User: The target is a helix-turn-helix domain-containing protein from Erysipelotrichales, possibly just one domain of it: MAKHLTDAKKKKIIADYVGCGNYSEVARKNKVSKDTVRRLCNRTDILQKAQEKKEQNTKDMLEYLDNKKQDAMEFIDMALASMMEPEKLKKSSVQALATSIGIIIDKFTPTVQTDQSLEKLDKVLEKIGGVI

The starting design is an 82-residue minibinder: SDELIEALKEFLEKIKELLKEFVLASGGSEEKSEKLDEIADIIEEEFEELMEKAESEEQRQIVEVVIIPVIKVVKVVFRLLN

Computed backbone of the complex, before any changes:
């Protein structure tokens, strides 16, 4: 026997579909049949909202990635320009170089977690700076 | 010597170009990890070569002081993109 859906449950199913655009996923999440989801969501206004949300999410992600690339390019230029100054390389002491670079890194360092992708770089750093 | 300083400048320019290529490339996590490993290999190889050119303890310390911040710059760039 088919179960009757409340207006609240129908609204949740429609909202979930607008967010992901996938009948099977919405059906699984809401414990209803795929055909139930299709019947509720296969309307022009709902399909348009789902497409618009997908397009907006894609645009937001691309803008975020583009801003991160610009920040990275600026950091590279600033950090390496300080190290390339001829007077610092010819007259540099360990403390003067470390201070200059630390100041630049502090301006661009977000709080970050350890990442396995950095493991090889950390091993090279241990080889250079740490003697056992 | 002027030879060591010129070699350090060439190393820094090489790293700058590699990092900019890394930033401009768009790829998955595997492709990013391979590029980081390549950069790490280049840093290690260039460190060994620069230490061979160093003729005094003062010059060896200069090489070490340059290489450590370079590694930190690479780590910051990776974290900014991820």
């Amino acid at each position: 026997m088919a179960k009757h859906l409340t207006d609240a449950k129908k609204k949740k199913i429609i909202a979930d579909y607008v967010g992901c655009g996938n009948y099977s996923e919405v059906a699984r999440k809401n414990k209803v049949s795929k055909d139930t989801v299709r019947r509720l969501c296969n309307r022009t206004d709902i399909l348009q909202k789902a497409q618009e949300k997908k397009e907006q999410n894609t645009k937001d992600m691309l803008e975020y990635l583009d801003n991160k690339k610009q920040d990275a390019m600026e950091f590279i230029d600033m950090a390496l320009a300080s190290m390339m100054e001829p007077e610092k390389l010819k007259k540099s002491s360990v403390q003067a170089l470390a201070t200059s670079i630390g100041i630049i890194i502090d301006k661009f360092t977000p709080t970050v977690q350890t990442d396995q992708s950095l493991e090889k770089l950390d091993k090279v750093l241990e080889k250079i700076g740490g003697v056992i | 010597s002027d030879e060591l300083i010129e070699a350090l400048k060439e190393f820094l320019e090489k790293i700058k170009e590699l990092l900019k290529e890394f930033v401009l490339a768009s790829g998955g996590s595997e492709e990013k990890s391979e590029k980081l490993d390549e950069i790490a290999d280049i840093i290690e190889e260039e460190f060994e070569e620069l230490m061979e050119k160093a003729e005094s303890e003062e010059q060896r310390q200069i090489v070490e002081v340059v290489i450590i911040p370079v590694i930190k710059v690479v780590k910051v760039v990776f974290r900014l993109l991820n």

Where do they meet?

Reply: Binder helix 1 lies along the target's stretch from Lys69 to Lys90, and helix 2 along Ser117 to Ile128. Helix 3 touches both, as well as target Leu97, Ile101 and Ile105. The site is largely hydrophobic, with several salt bridges. All structures and binding effects here are model predictions, not experimental findings.

User: The first candidate edits the binder's Ile43 to Asn and Val66 to Ala. Ile43 grazes target Leu121 and Val124, and Val66 grazes Met83, Leu89 and Leu97. What happens?

Reply: Predicted affinity falls, and the binder has no reliable placement. These side chains may support the binder's own fold, but the contacts offer no explanation.

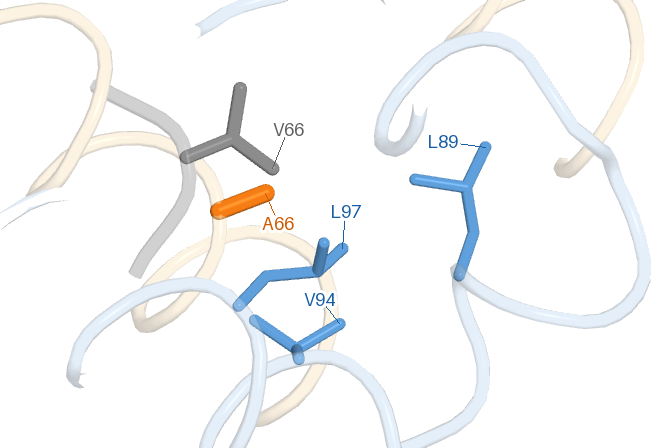
Val66 to Ala near target Leu89, Val94 and Leu97, with the old side chain gray, the new one orange and target residues blue. Each close-up shows one of several predicted models, with close polar atoms joined by dashes; a bond that most other predictions lack is treated as absent in the text.

User: What about Val23 to Leu in helix 1? The valine rests against target Lys69, Ala72 and Met73.

Reply: This is predicted to destabilize the complex, again leaving the binding position uncertain. Leucine may be too long for the space. The starting design remains the parent sequence, the best so far.

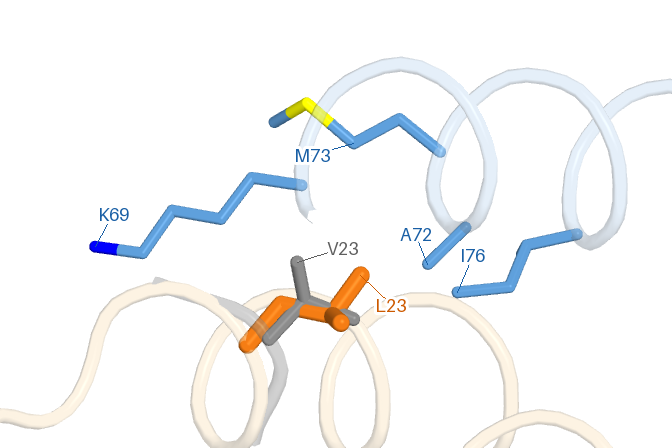
Val23 to Leu beside target Lys69, Ala72, Met73 and Ile76.

User: In helix 3, Val73 touches target Phe75, and Phe78 lies against Asp115, Ser117 and Leu118. Suppose Val73 goes to Ile and Phe78 to Tyr?

Reply: Predicted affinity rises, and both edits enter the parent sequence. Ile73 also reaches target Ala79 and Ile105, while Tyr78 adds hydrogen bonds to Asp115 and Ser117. Either fuller packing or the new hydroxyl could be responsible.

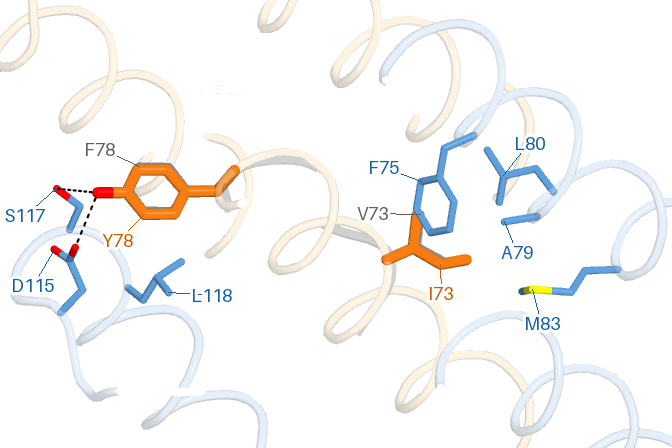
Val73 to Ile and Phe78 to Tyr, with target Phe75, Ala79, Asp115, Ser117 and Leu118.

User: And Pro69 to Asn with Val74 to Thr? They contact target Ile101 and Leu121, respectively.

Reply: The pair is predicted to stabilize the complex and is kept. Asn69 retains Ile101, adds Met83 and hydrogen-bonds to the target backbone at Leu97; Thr74 stays on Leu121. Removing a proline may also relieve helix strain, though neither edit is tested alone.

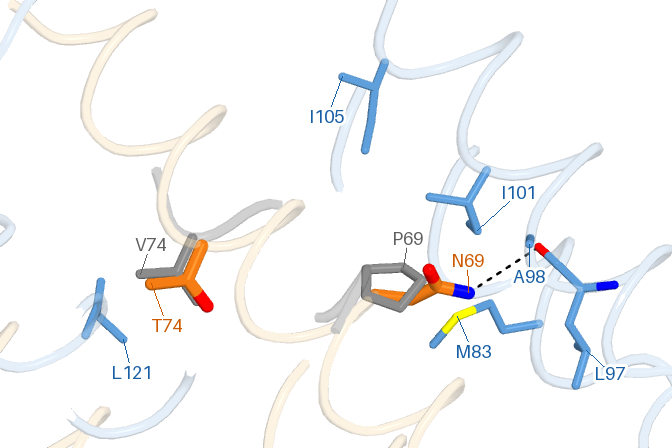
Pro69 to Asn and Val74 to Thr, with target Met83, Leu97, Ile101 and Leu121.

User: Arg79 touches target Pro110 and hydrogen-bonds to the backbone of Gln113. How does Arg79 to Gln fare?

Reply: Predicted affinity rises, so glutamine carries forward. It keeps that hydrogen bond and settles against target Val112. A shorter, neutral side chain that can still bond to backbone seems to suit this loop.

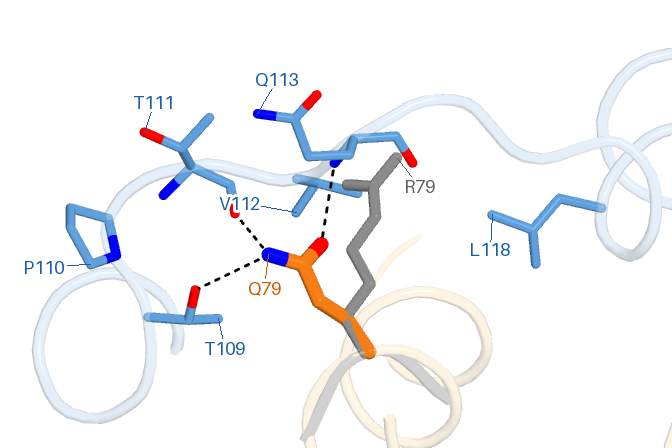
Arg79 to Gln beside the target loop from Thr109 to Gln113.

User: What of Ile73 to His with Leu80 to Ile? Ile73 meets target Phe75, Ala79 and Ile101; Leu80 meets Ala72, Phe75 and Phe108.

Reply: Predicted affinity falls sharply, and the edits are dropped. His73 adds target Met83 and Ile105, and Ile80 adds Asp71 and a backbone hydrogen bond to Lys68, but binder Asn69 loses its bond to Leu97. Burying a polar ring among hydrophobic residues is plausibly costly.

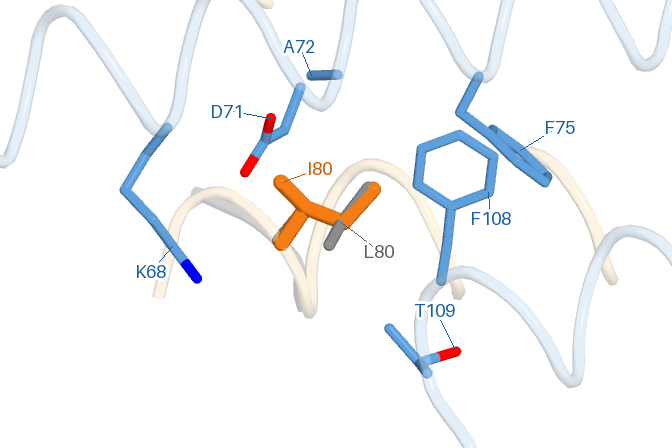
Leu80 to Ile among target Lys68, Asp71, Ala72, Phe75 and Phe108.

User: In helix 1, Lys9 touches target Leu89 and Leu24 touches Met73. What do Lys9 to Met and Leu24 to Glu do?

Reply: They are predicted to stabilize the complex and join the parent sequence. Met9 spreads across target Met84, Pro86 and Leu89, Glu24 stays on Met73, and binder Asp2 gains a salt bridge to Lys90. Methionine probably suits this nonpolar patch better than lysine, although Glu24 may contribute.

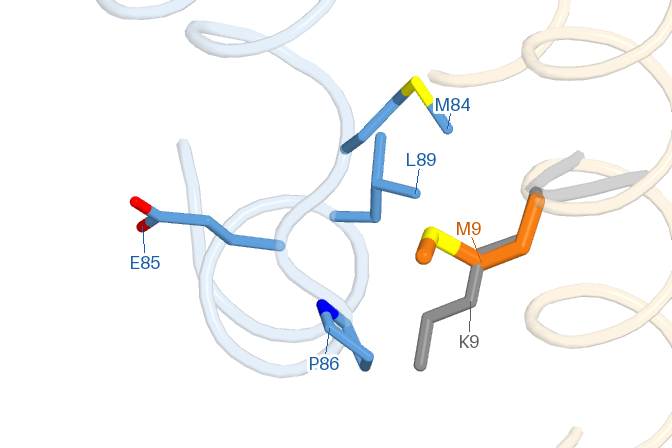
Lys9 to Met beside target Met84, Pro86 and Leu89.

User: Suppose Val76 to Thr accompanies Leu80 to Ile? Val76 contacts target Phe75, Ile105 and Thr109, and Leu80 sits as before.

Reply: Predicted affinity holds about steady, and the parent sequence stands. Thr76, shaped like valine, keeps the same neighbors, while Ile80 again adds target Asp71 and Lys68. This points toward His73 as the earlier problem.

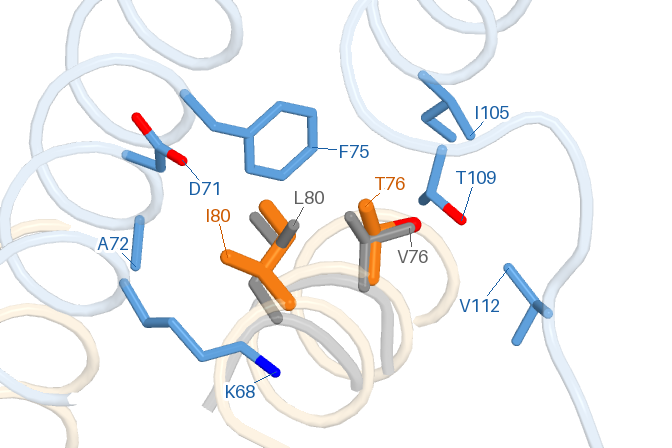
Val76 to Thr and Leu80 to Ile, with target Lys68, Ala72, Phe75, Ile105 and Thr109.

User: And Lys20 to Ser with Ile73 to Leu? Lys20 lies on target Met73 and Ile76 and pairs with Asp77. Ile73 touches Phe75, Ala79, Leu80 and Ile101.

Reply: This candidate is predicted to destabilize the complex and is set aside. Ser20 keeps only target Met73, and Leu73 misses Ile101. Losing either the salt bridge or the packing could explain it.

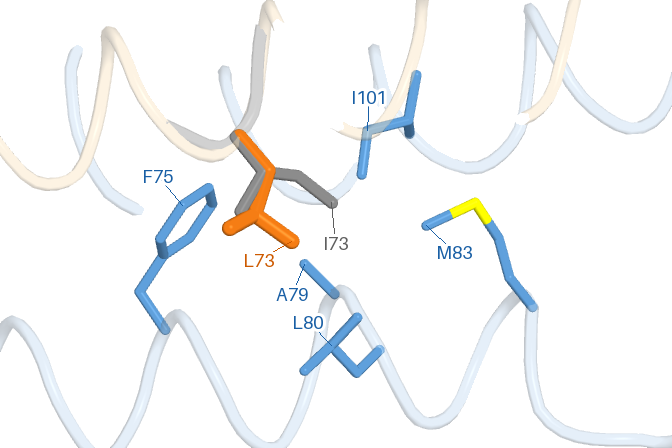
Ile73 to Leu near target Phe75, Ala79, Leu80 and Ile101.

User: Ala40 in helix 2 sits against target Lys120 and Leu121. What if Ala40 goes to Arg and Ile73, in that same pocket by Phe75, to Ala?

Reply: Predicted affinity falls, so neither stays. Arg40 brings positive charge close to target Lys120, which loses its salt bridge with binder Asp41. Ala73 reaches only Phe75. Repulsion and an underfilled pocket are both likely costs.

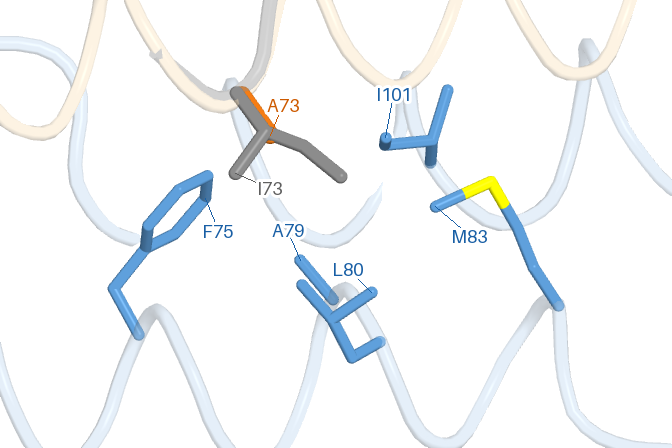
Ile73 to Ala near target Phe75, Ala79, Leu80 and Ile101.

User: How about returning Asn69 to Pro, together with Leu80 to Ile? Asn69 bonds to target Leu97 and touches Met83 and Ile101; Leu80 contacts Ala72, Phe75 and Phe108.

Reply: The edits are predicted to destabilize the complex and are discarded. Pro69 keeps the packing but loses the hydrogen bond, and Ile80 gains target Lys68 and Asp71 while leaving Phe108. Since Ile80 appears in a neutral candidate, proline is the likelier cause.

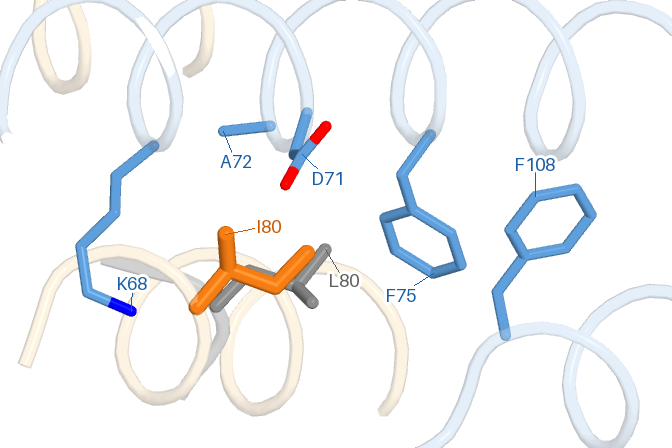
Leu80 to Ile beside target Lys68, Asp71, Ala72, Phe75 and Phe108.

User: Consider Ile62 to Leu, Val76 to Thr and Tyr78 to Trp. Ile62 touches target Val94 and Leu97, and Val76 touches Phe75, Ile105 and Thr109. Tyr78 lies on Leu118 and hydrogen-bonds to Asp115 and Ser117.

Reply: Predicted affinity rises, and all three enter the parent sequence. Leu62 shifts to target Leu89, Thr76 retains only Phe75, and Trp78 keeps tyrosine's neighbors without its hydrogen bonds. The broader ring may compensate, but the contacts do not clearly explain the gain.

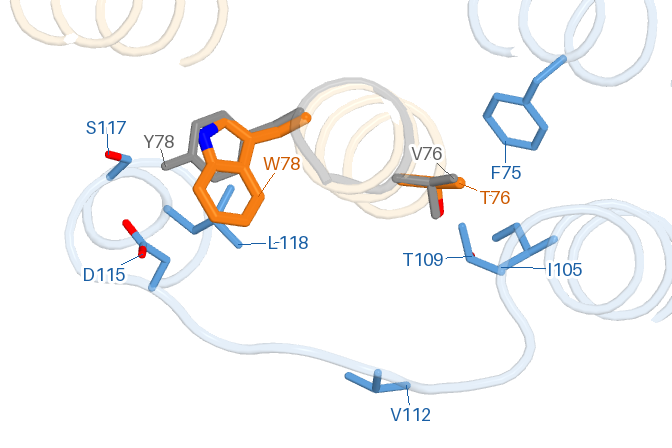
Tyr78 to Trp and Val76 to Thr, with target Phe75, Asp115, Ser117 and Leu118.

User: Phe47 in helix 2 leans on target Ile128. What does Phe47 to Tyr do?

Reply: Predicted affinity is essentially unchanged, and phenylalanine stays. Tyr47 makes the same contact, and its hydroxyl apparently adds nothing.

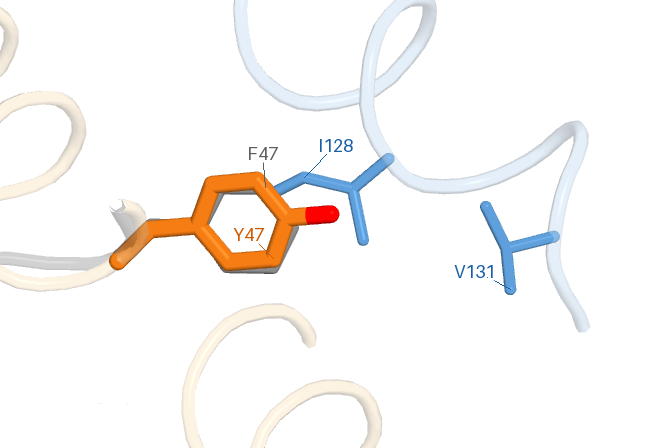
Phe47 to Tyr near target Ile128 and Val131.

User: What about Val23 to Gln, Glu48 to Asp and Gln79 to Ala? Val23 contacts target Lys69, Ala72 and Met73, and Glu48 pairs with Lys127. Gln79 now touches Thr109 and Gln113 and bonds to the backbone of Thr111.

Reply: They are predicted to destabilize the complex severely and are not kept. Asp48 preserves the salt bridge, but Gln23 holds only target Met73, and Ala79 touches Pro110 with no hydrogen bond. The losses at binder positions 23 and 79 probably matter most.

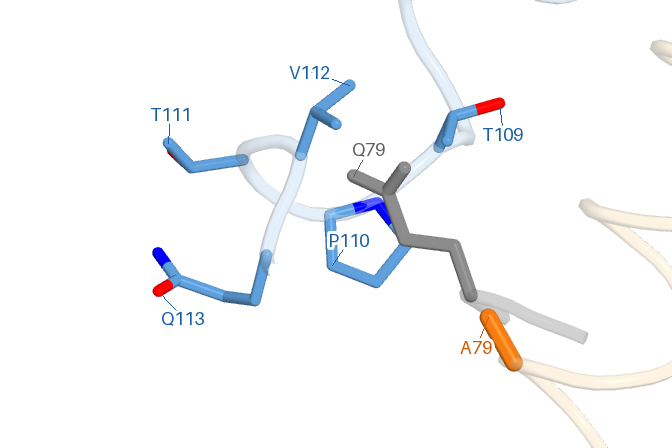
Gln79 to Ala beside the target loop from Thr109 to Gln113.

User: And Asp37 to Asn with Lys75 to Tyr? Asp37 touches target Lys120, while Lys75 lies on Leu118 and forms a salt bridge with Asp122.

Reply: Predicted affinity falls, leaving the parent sequence in place. Asn37 still touches target Lys120; Tyr75 adds Leu121 and hydrogen-bonds to Asp122 and the backbone of Leu118. Both edits remove a charge near an opposite one, which the new bonds may not repay.

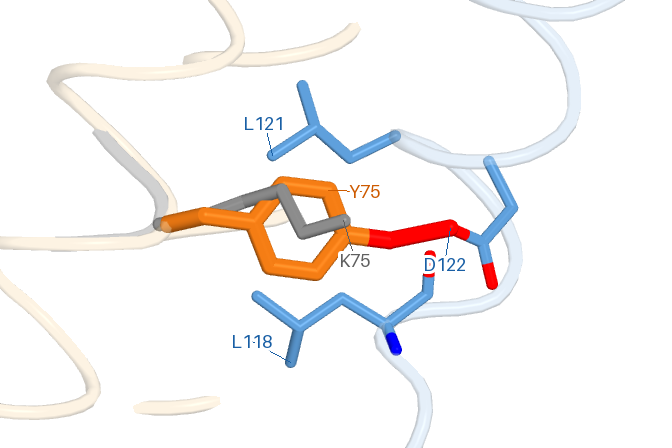
Lys75 to Tyr beside target Leu118, Leu121 and Asp122.

User: Take Asp37 to Tyr, Asn69 to Glu and Gln79 to Met. Asp37 touches target Lys120, and the other two bond to the target backbone at Leu97 and Thr111.

Reply: This set is predicted to destabilize the complex and is dropped. Tyr37 stays on target Lys120, Glu69 meets Met83, Ala98 and Ile101, and Met79 meets Val112 and Gln113. Both backbone bonds disappear, and a charge enters nonpolar surroundings, any of which could hurt.

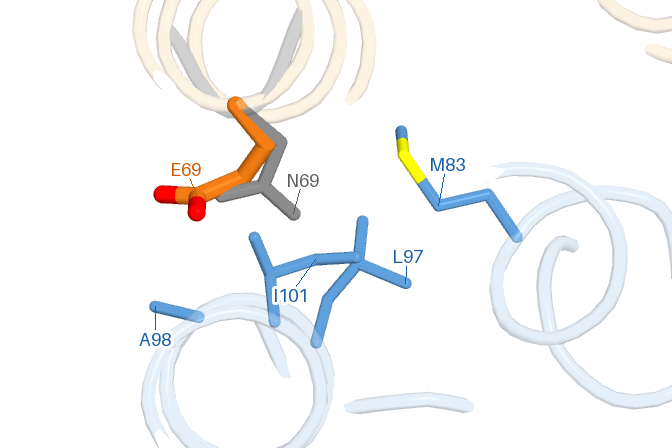
Asn69 to Glu among target Met83, Leu97, Ala98 and Ile101.

User: What of Ile5 to Leu, Ile43 to Ser and Lys75 to Phe? Ile5 contacts target Pro86, Leu89 and Lys90, Ile43 brushes Leu121 and Val124, and Lys75 pairs with Asp122.

Reply: Predicted affinity falls, and none carries forward. Leu5 loses target Lys90, as does binder Asp2, and Ser43 makes no stable contact. Phe75 lies on target Leu118, Leu121, Asp122 and Leu125 but cannot form the salt bridge. As with tyrosine, extra packing may not replace it, though the other edits could share the blame.

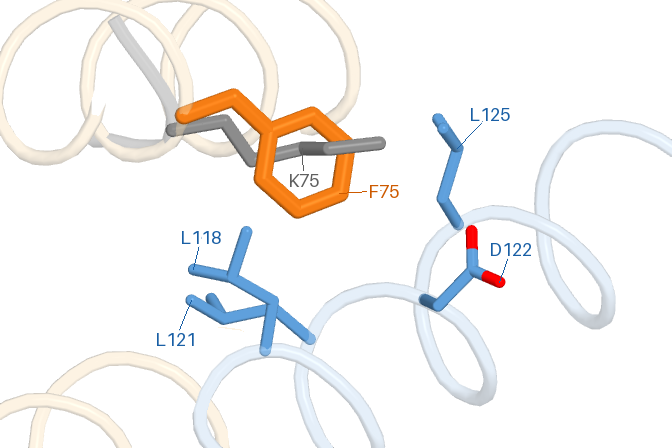
Lys75 to Phe among target Leu118, Leu121, Asp122 and Leu125.

User: And Ile68 to Val? The isoleucine touches target Leu125 and Ile128.

Reply: Predicted affinity barely moves, and isoleucine is retained. Val68 keeps target Leu125 but not Ile128, suggesting that this particular contact is dispensable.

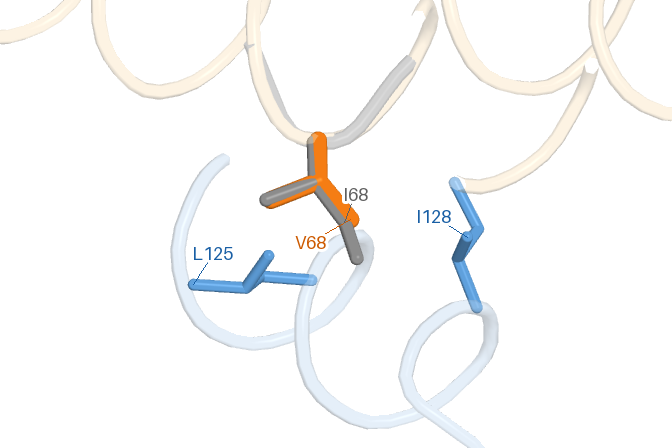
Ile68 to Val beside target Leu125 and Ile128.

User: Which design is best overall?

Reply: The parent sequence carrying Met9, Glu24, Leu62, Asn69, Ile73, Thr74, Thr76, Trp78 and Gln79. Its predicted affinity is far above the starting design's, and its interface is modelled with confidence.

Its sequence is: SDELIEALMEFLEKIKELLKEFVEASGGSEEKSEKLDEIADIIEEEFEELMEKAESEEQRQLVEVVIINVIKITKTVWQLLN

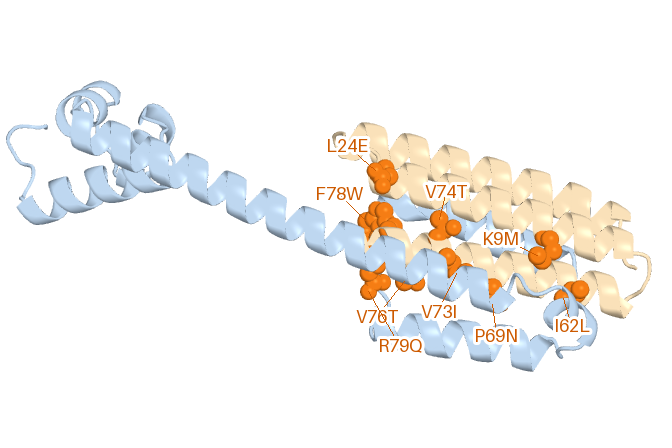
The final complex, with the target pale blue, the binder pale orange and side chains that differ from the start as orange spheres.

User: So what does this target want from a binder?

Reply: The predictions favor closely fitted hydrophobic side chains: binder Val23 against target Ala72, Ile73 against Phe75, Ala79 and Ile101, Met9 on Met84 and Leu89, and a large aromatic at 78 over Leu118. At binder positions 69 and 79 they favor neutral amides that bond to the target backbone. They also favor keeping the salt bridges from binder Lys20 to target Asp77, Asp41 to Lys120 and Lys75 to Asp122.

The clearest single-edit evidence supports valine at 23 and glutamine at 79, while 47 and 68 tolerate conservative edits. The rest is inferred from combined edits. On that basis, the predictions argue against positive charge facing target Lys120, proline or glutamate at binder position 69, histidine or alanine at 73, aromatics at 75 and small polar residues at 43.